The target is a TolC family protein from Rhodocytophaga, possibly a single domain of it.

Target sequence: MPPSLKSFINSCLFLCLFIVQACTSDVEETQVLEAAQAYARQNSDIAVNIQAESILEDYARVKVTPKNPGEADEALMYLKKVKGRWEGISLGTGFSPEDYEKLGIPEKIR

Starting nanobody (VHH), numbered sequentially along the chain: QVQLQESGGGLVQAGGSLRLSCAASGSISSNNPMGWYRQAPGKQREFVAISAQVGKFYAGSVKGRFTISRDNAKNTVYLQMNSLEPEDTAVYYCNVYLQGERYWGQGTQVTVSA

Structure prediction before any mutation:
């Protein structure tokens, strides 16, 4: 097998892995954002924009920003995947170490 | 069926402090967000603060001056208001989010004089 053909085949395998990883990340992020919007509505009537910041295993952190500036401060929301579905578990501008421990939030996304 | 009773409002000079309380009765739990909104004369009701299941969330205009806290054993939420300004004058309403709806108290008047 010529060296140039072997190198080409290896490059195609790496590219395919990146494409699959990107597709699964987009689907997971969409599910997180949909759950985050639902949880935000449970906590206030304020219209918000939500931006995913981290997804780590069964936990996610998103940033929540009011659509009308000055209506409220930006906040963080944490979500947990339970039985295959994402659910909001906390929303606020600050959390204590005790809050993180009670919720089981991984240190890497605190 | 939820009933909310606010207390602690009153008249205070600018720079002063007040602490509001809201006791909830009925079938609620620590999982039900509770919070405060306010309505000044001639204005729409606006968000002040909310205590989520865990975590707290504030309006930008009250950040650093107001602190929400909650006693889940008593189903009571508190609003500590410091460094009060005349613009904080309003009727303050307690609320709880339960089963897809918000329930409101009757309100307590806060008046901040110059």
């Amino acid at each position: 097998m010529p060296p140039s053909l072997k190198s080409f085949i290896n490059s195609c395998l790496f590219l395919c892995l990146f494409i699959v990883q990107a597709c699964t990340s987009d689907v997971e992020e969409t599910q997180v954002l949909e759950a985050a919007q639902a949880y935000a509505r449970q906590n206030s009537d304020i219209a918000v924009n939500i931006q995913a910041e981290s997804i780590l295993e069964d936990y996610a952190r998103v940033k929540v920003t009011p659509k009308n500036p000055g209506e409220a401060d930006e906040a963080l929301m944490y979500l947990k995947k339970v039985k295959g579905r994402w659910e909001g578990i906390s929303l606020g501008t600050g959390f204590s170490p005790e809050d993180y421990e009670k919720l089981g939030i991984p240190e890497k996304i605190r | 069926q939820v009933q909310l009773q606010e207390s602690g409002g009153g008249l205070v000079q600018a720079g002063g402090s007040l602490r509001l309380s809201c006791a909830a009765s009925g079938s609620i739990s620590s999982n039900n967000p509770m919070g405060w909104y306010r309505q000044a004369p001639g204005k729409q009701r606006e968000f002040v603060a909310i205590s989520a299941q865990v975590g707290k969330f504030y309006a930008g205009s009250v950040k650093g001056r107001f602190t929400i806290s909650r006693d889940n054993a008593k189903n009571t939420v508190y609003l500590q208001m410091n460094s009060l300004e005349p613009e904080d004058t309003a009727v303050y309403y307690c609320n709880v989010y339960l089963q897809g709806e918000r329930y409101w108290g009757q309100g307590t008047q806060v008046t901040v004089s110059a």

All structures and binding effects described here were computed, not measured.

Round 1 made the edit Tyr58→Leu in the binder's CDR2. The starting design had no reliable pose, so Tyr58 had no known partners. The predicted complex was looser with leucine than without. The variant could not be placed reliably either, leaving no contacts to explain the drop, and the start remained the running best.

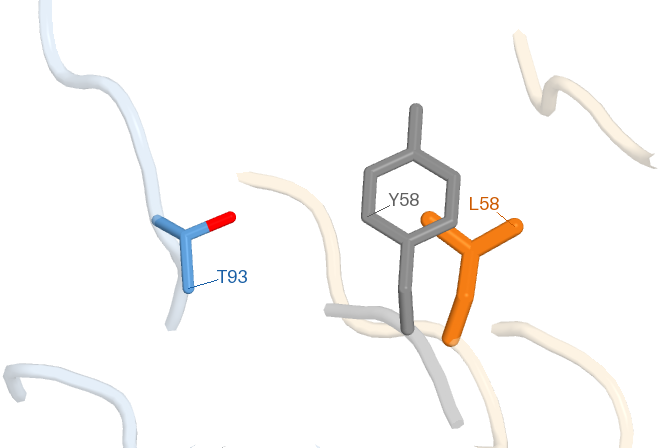
Tyr58→Leu near target Thr93, with the old side chain in gray, the new one in orange and target residues in blue. Here and below, any dashes link polar atoms that lie close in one sampled model; a bond that most other predictions lack is treated as absent in the text.

Round 2 tried Phe57→Tyr, another CDR2 position with no established contacts. With tyrosine in place, predicted binding rose, and this became the running best. A defined pose emerged, with Tyr57 lying against target Ala72 and Ala75 and hydrogen bonding to the Asp73 backbone. Tyrosine probably suited this spot because it kept the ring for packing and added a hydroxyl that could help fix its position.

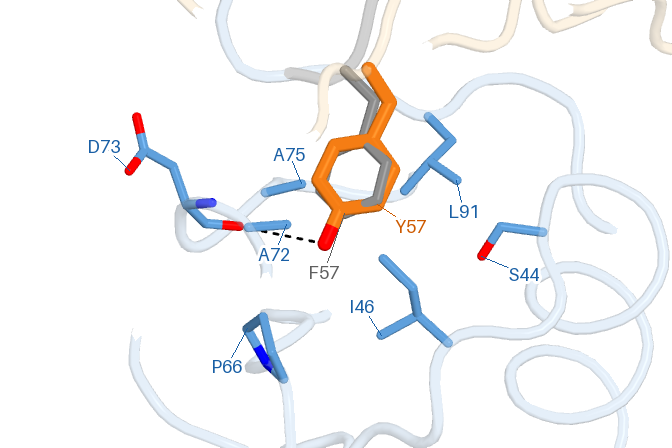
Phe57→Tyr with target Ser44, Ala72, Asp73, Ala75 and Leu91.

Round 3 moved to CDR3 with Tyr97→Val, replacing a ring that rested on target Gln42. The predicted effect on binding was sharply downward, and the model no longer settled on a pose. A short, branched side chain probably could not cover the glutamine as the ring had.

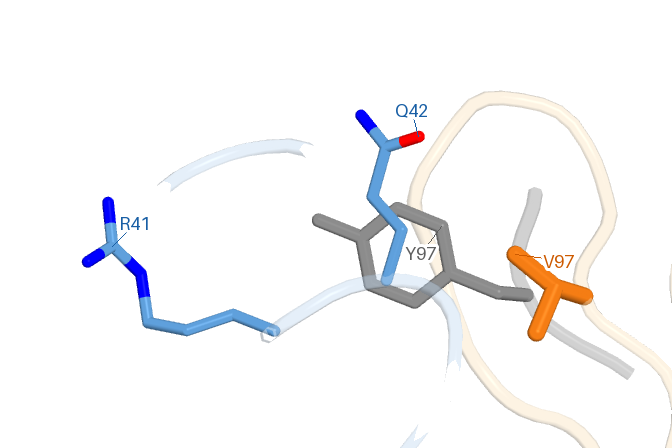
Tyr97→Val with target Arg41 and Gln42.

Round 4 tested Tyr97→Leu at the same contact with target Gln42. Against the running best, leucine greatly lowered predicted affinity. The pose was again uncertain, so extra reach and hydrophobicity did not seem to replace a flat aromatic face.

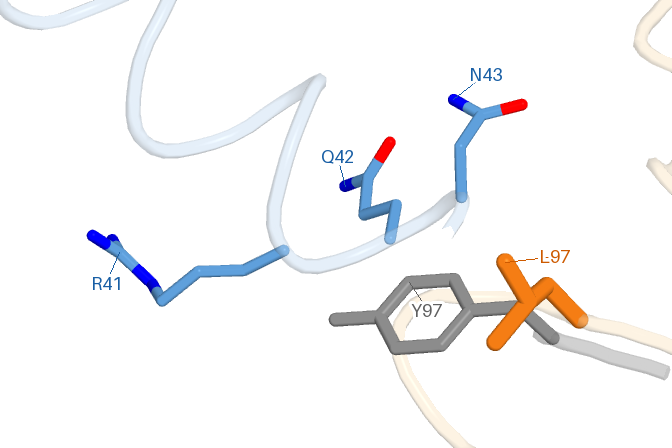
Tyr97→Leu with target Arg41, Gln42 and Asn43.

Round 5 was Arg102→Thr in CDR3, where the arginine hydrogen bonded to the backbone of target Arg41 and Gln42. Taken on its own, the edit appeared to disfavor binding in the prediction, and no dependable pose remained. Threonine is probably too short to make those bonds, which may have mattered at this stage of the design.

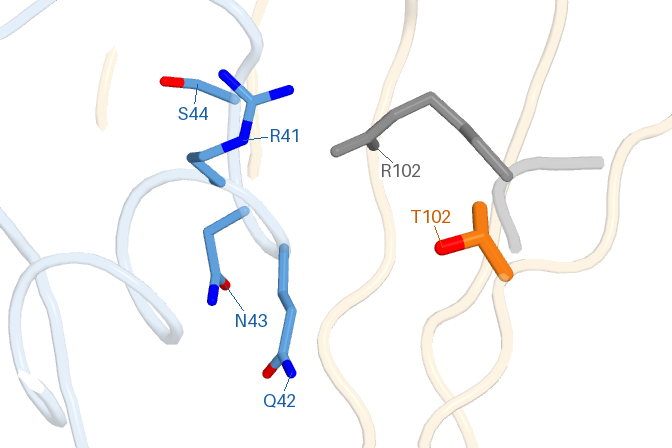
Arg102→Thr with target Arg41, Gln42, Asn43 and Ser44.

Round 6 tried Tyr58→Asn, at a binder residue that only grazed target Ala72 and Asp73. Predicted binding strength was far below that of the running best, and the pose became unreliable. Such light contacts did not explain the loss. Since leucine had also fared worse here, the ring may have been supporting the binder's own structure.

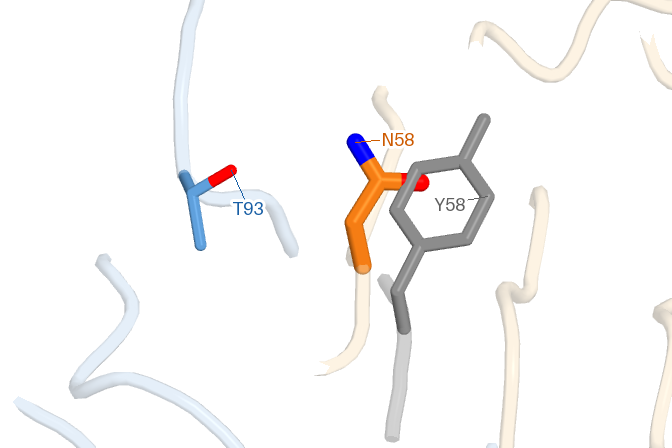
Tyr58→Asn near target Thr93.

Round 7 made Val54→Phe in CDR2. The valine nestled against target Ser90, Asp99 and Leu103 and shared a backbone hydrogen bond with Leu91. The modelled complex was looser than with the running best and had no clear pose. A phenyl ring may have been too bulky for this space between a target strand and helix.

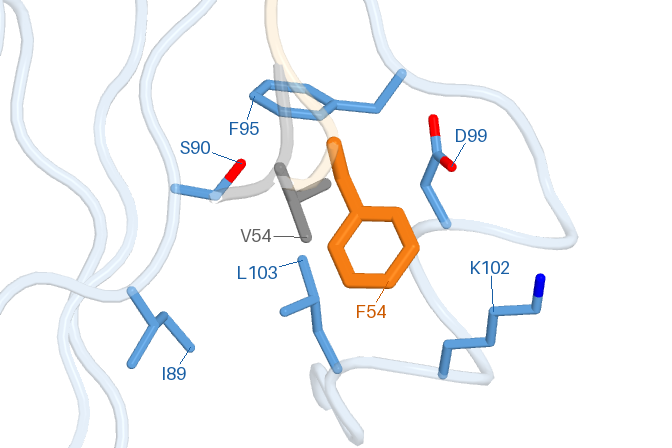
Val54→Phe with target Ser90, Phe95, Asp99, Lys102 and Leu103.

Round 8 tested Tyr97→Ile, again replacing the binder's ring on target Gln42. With isoleucine in place, predicted binding fell steeply, and the binder could not be positioned with confidence. Three aliphatic side chains had now behaved alike, suggesting that the ring's shape mattered. The running best still carried only Phe57→Tyr.

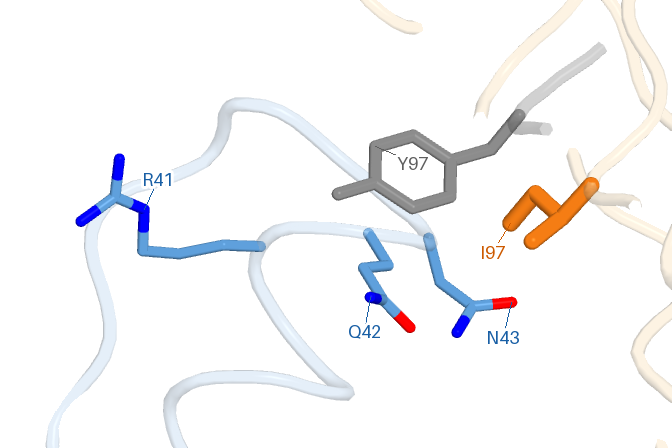
Tyr97→Ile with target Arg41, Gln42 and Asn43.

Round 9 was Ala52→Leu in CDR2, where the alanine only brushed target Tyr39, Asn43 and Leu91. Predicted binding moved upward, and the edit joined the running best. Leucine packed against all three, probably filling space that a methyl group had left empty.

Neighboring contacts adjusted too. Binder Val54 traded its packing on target Ser90 for a backbone hydrogen bond to it, and gained contact with Lys102. Binder Tyr37 switched its hydrogen bond from target Asp45 to the Ser44 backbone, and binder Pro33 eased away from target Asn43.

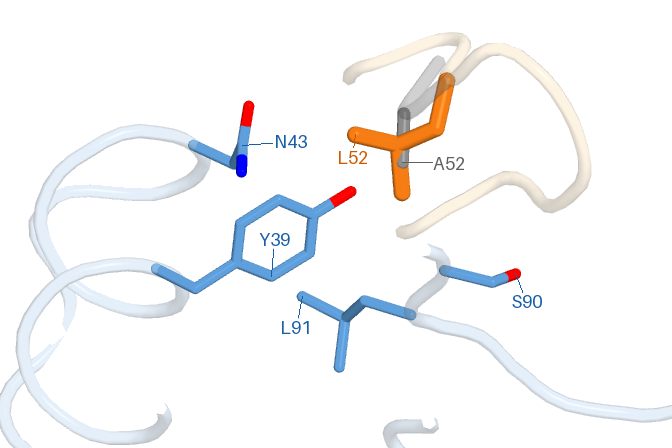
Ala52→Leu with target Tyr39, Asn43, Ser90 and Leu91.

Round 10 tried Tyr97→Phe. By then the binder's tyrosine both packed against target Gln42 and hydrogen bonded to it. The edit left predicted affinity about at baseline and was not kept. Phenylalanine preserved the packing without the bond, which pointed to the ring as the useful part.

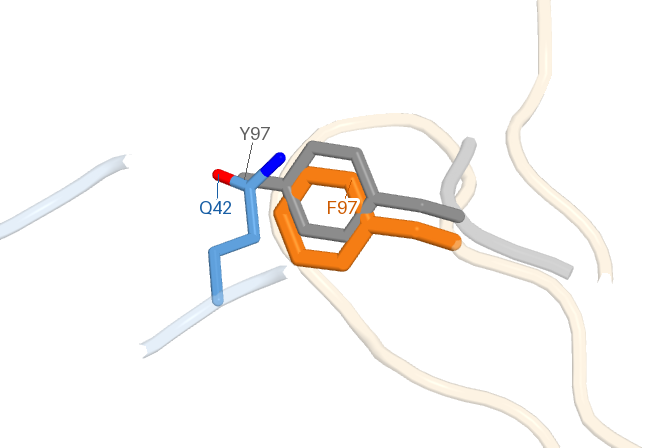
Tyr97→Phe with target Gln42.

Round 11 made Arg102→Pro, removing a binder side chain that hydrogen bonded to the backbone of target Gln42. The edit appeared roughly neutral for predicted binding and was not carried forward.

Proline made no lasting target contact, and the pose shifted. Binder Ile50 moved from target Asn43 to Ser44, while binder Pro33 picked up target Asn43 and binder Leu52 reached target Gly92. Binder Tyr37 and Phe47 lost their contacts with target Ser44. The new packing may have offset the losses, or Leu52 may have made the arginine less necessary than it was in round 5.

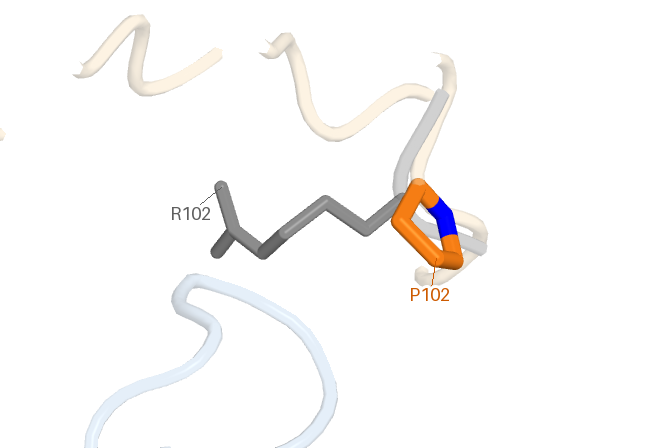
Arg102→Pro with the old binder laid onto the new pose and no target residue close enough to draw.

Round 12 tested Ala59→Trp, at a CDR2 residue in light contact with target Glu71 and Ala72. Modelled binding was far weaker than for the running best, with no trustworthy pose. The target loop probably passed too close to leave room for an indole. Sparse contact evidently did not always mean space to fill.

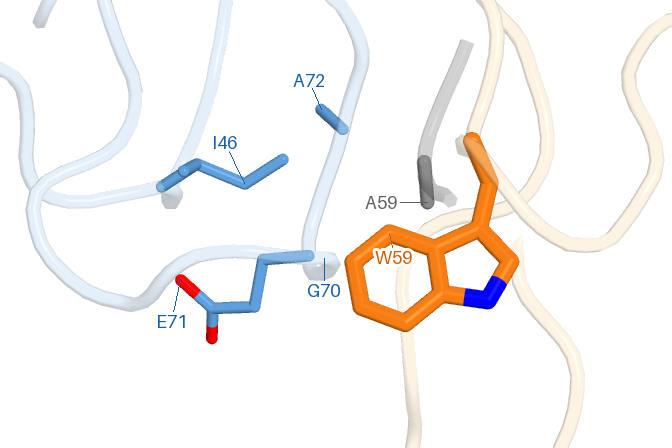
Ala59→Trp with target Ile46, Gly70, Glu71 and Ala72.

Round 13 was Lys56→Asn in CDR2, where the lysine skimmed target Leu91, Gly92 and Thr93. The predicted complex was about as tight as before, so lysine stayed. Asparagine made the same faint contacts, suggesting that neither the length nor the charge contributed much.

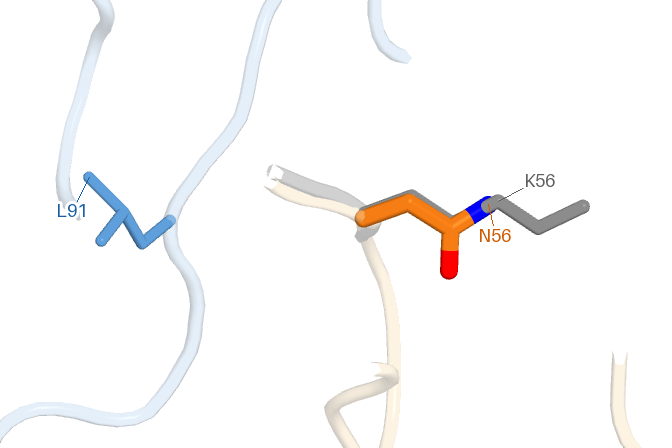
Lys56→Asn with target Leu91.

Round 14 moved to CDR1 with Pro33→Gly, at a residue that just reached target Asn43. With glycine in place, predicted binding rose, giving a new running best. Glycine touched Asn43 just as lightly, while binder Leu52 gained packing on target Ser90 and binder Tyr97 lost its hydrogen bond to target Gln42. These contacts did not clearly explain the gain, though removing proline's rigid ring may have let the loop settle more comfortably.

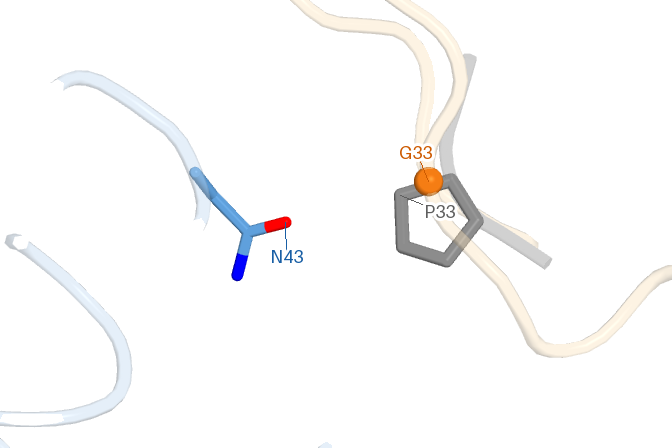
Pro33→Gly with target Asn43.

Round 15 repeated Tyr97→Phe on this new background, where the binder's tyrosine simply packed on target Gln42. Predicted binding showed no real change in either direction, and tyrosine was retained. Phenylalanine made the same contact, further evidence that the hydroxyl was optional.

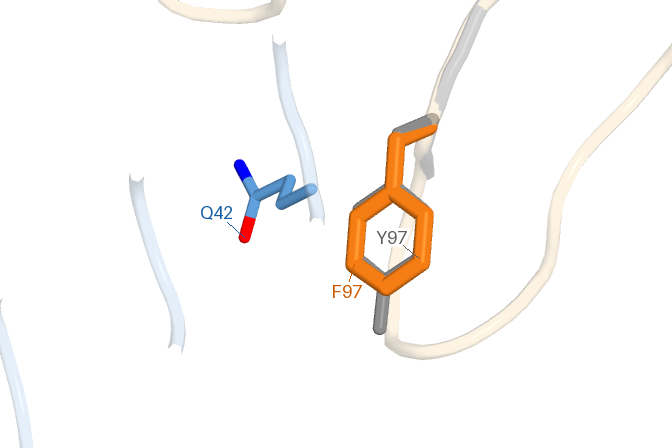
Tyr97→Phe beside target Gln42.

Round 16 tried Gly55→Ser in CDR2, where the glycine sat lightly against target Ser90, Leu91 and Phe95. Relative to the running best, the edit lowered predicted affinity.

Serine did add contacts, hydrogen bonding to target Ser90 and the Leu91 backbone and packing on Phe95. However, binder Val54 lost its backbone bond to target Ser90. The turn may have needed glycine's conformational freedom, and the new bonds apparently did not repay the disturbance.

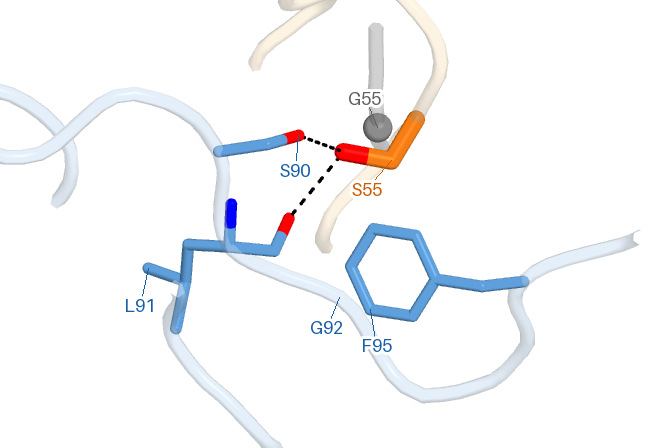
Gly55→Ser with target Ser90, Leu91, Gly92 and Phe95.

Round 17 made Tyr57→Gln. The binder's tyrosine now packed against target Ser44, Ala72, Ala75 and Leu91 and hydrogen bonded to the Asp73 backbone. Taken on its own, the edit was predicted to disfavor binding strongly.

Glutamine kept the hydrogen bond but packed only on target Ala72 and Asp73, and the pose shifted. Binder Phe47 lost target Ser44, and binder Leu52 left target Tyr39 and Ser90 for Gly92. New hydrogen bonds from binder Gln53 to target Tyr39 and from binder Val54 to target Leu91 did not compensate. Together with round 2, this suggested that position 57 needed both a broad ring and a polar tip.

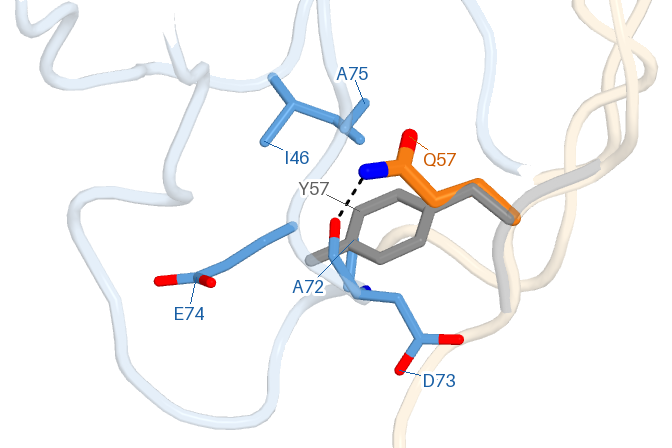
Tyr57→Gln with target Ile46, Ala72, Asp73, Glu74 and Ala75, the old binder laid onto the new pose.

Round 18 tested Ile50→Thr in CDR2, where the isoleucine packed against target Asn43. Predicted binding strength was higher than for the running best, and the edit was kept.

Threonine held the same contact, and CDR1 engaged more closely. Binder Asn31 made a backbone hydrogen bond to target Tyr39 and packed on Ile89, while the backbone of binder Gly33 bonded to target Asn43, using an amide hydrogen that proline would have lacked. In exchange, binder Leu52 lost its packing on target Asn43 and Ser90, and binder Tyr57 lost its bond to target Asp73. A smaller, more polar neighbor for Asn43 probably allowed the rearrangement.

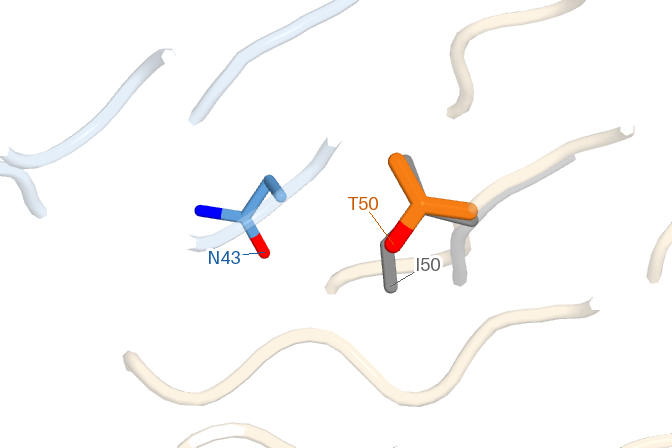
Ile50→Thr with target Asn43.

That design was the best overall, carrying Pro33→Gly, Ile50→Thr, Ala52→Leu and Phe57→Tyr. It had a confidently modelled interface and was predicted to bind far better than the start.

Final sequence: QVQLQESGGGLVQAGGSLRLSCAASGSISSNNGMGWYRQAPGKQREFVATSLQVGKYYAGSVKGRFTISRDNAKNTVYLQMNSLEPEDTAVYYCNVYLQGERYWGQGTQVTVSA

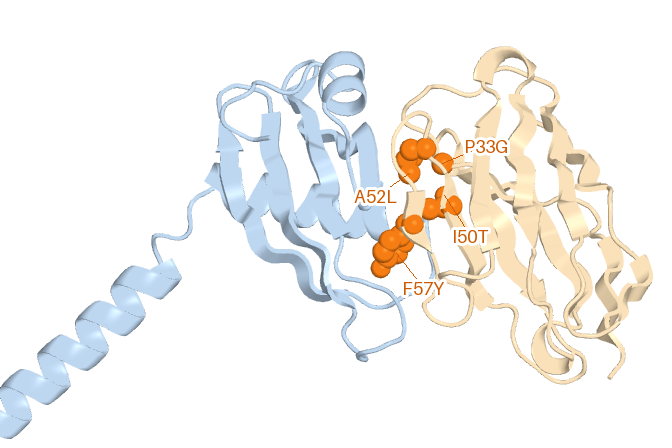
The whole final complex, with the target in pale blue, the binder in pale orange and side chains that differ from the start as orange spheres.

For this target, the predictions favor a binder whose CDR2 combines snug packing with backbone hydrogen bonds along target Ser90 to Thr93. Tyrosine is preferred at binder position 57, spanning target Ser44, Ala72, Ala75 and Leu91, although its bond to Asp73 appears dispensable. Leucine suits position 52, against target Leu91. Position 54 favors a compact valine against target Phe95, Asp99, Lys102 and Leu103. Position 56 bonds through its backbone to target Leu91 and Thr93, and lysine and asparagine fared alike there when compared.

Around target Asn43, the predictions favor small residues, with threonine at binder position 50 and glycine at 33, alongside the backbone bond from binder Asn31 to target Tyr39. Target Gln42 calls for an aromatic ring at binder position 97, either tyrosine or phenylalanine. Binder Arg102 bonds to the backbone of target Arg41 and Gln42, though the evidence that it is needed is mixed.

The framework also contributes in the model, through positions that were never varied. Binder Tyr37 and Phe47 cover the target's Ser44 to Ile46 loop, binder Gly60 shares a backbone bond with target Glu71, and binder Lys63 forms a salt bridge with target Asp73.

The predictions argue against aliphatic side chains at binder position 97, large rings at 54 or 59, serine in place of Gly55, threonine in place of Arg102, and giving up the ring at 57 or 58.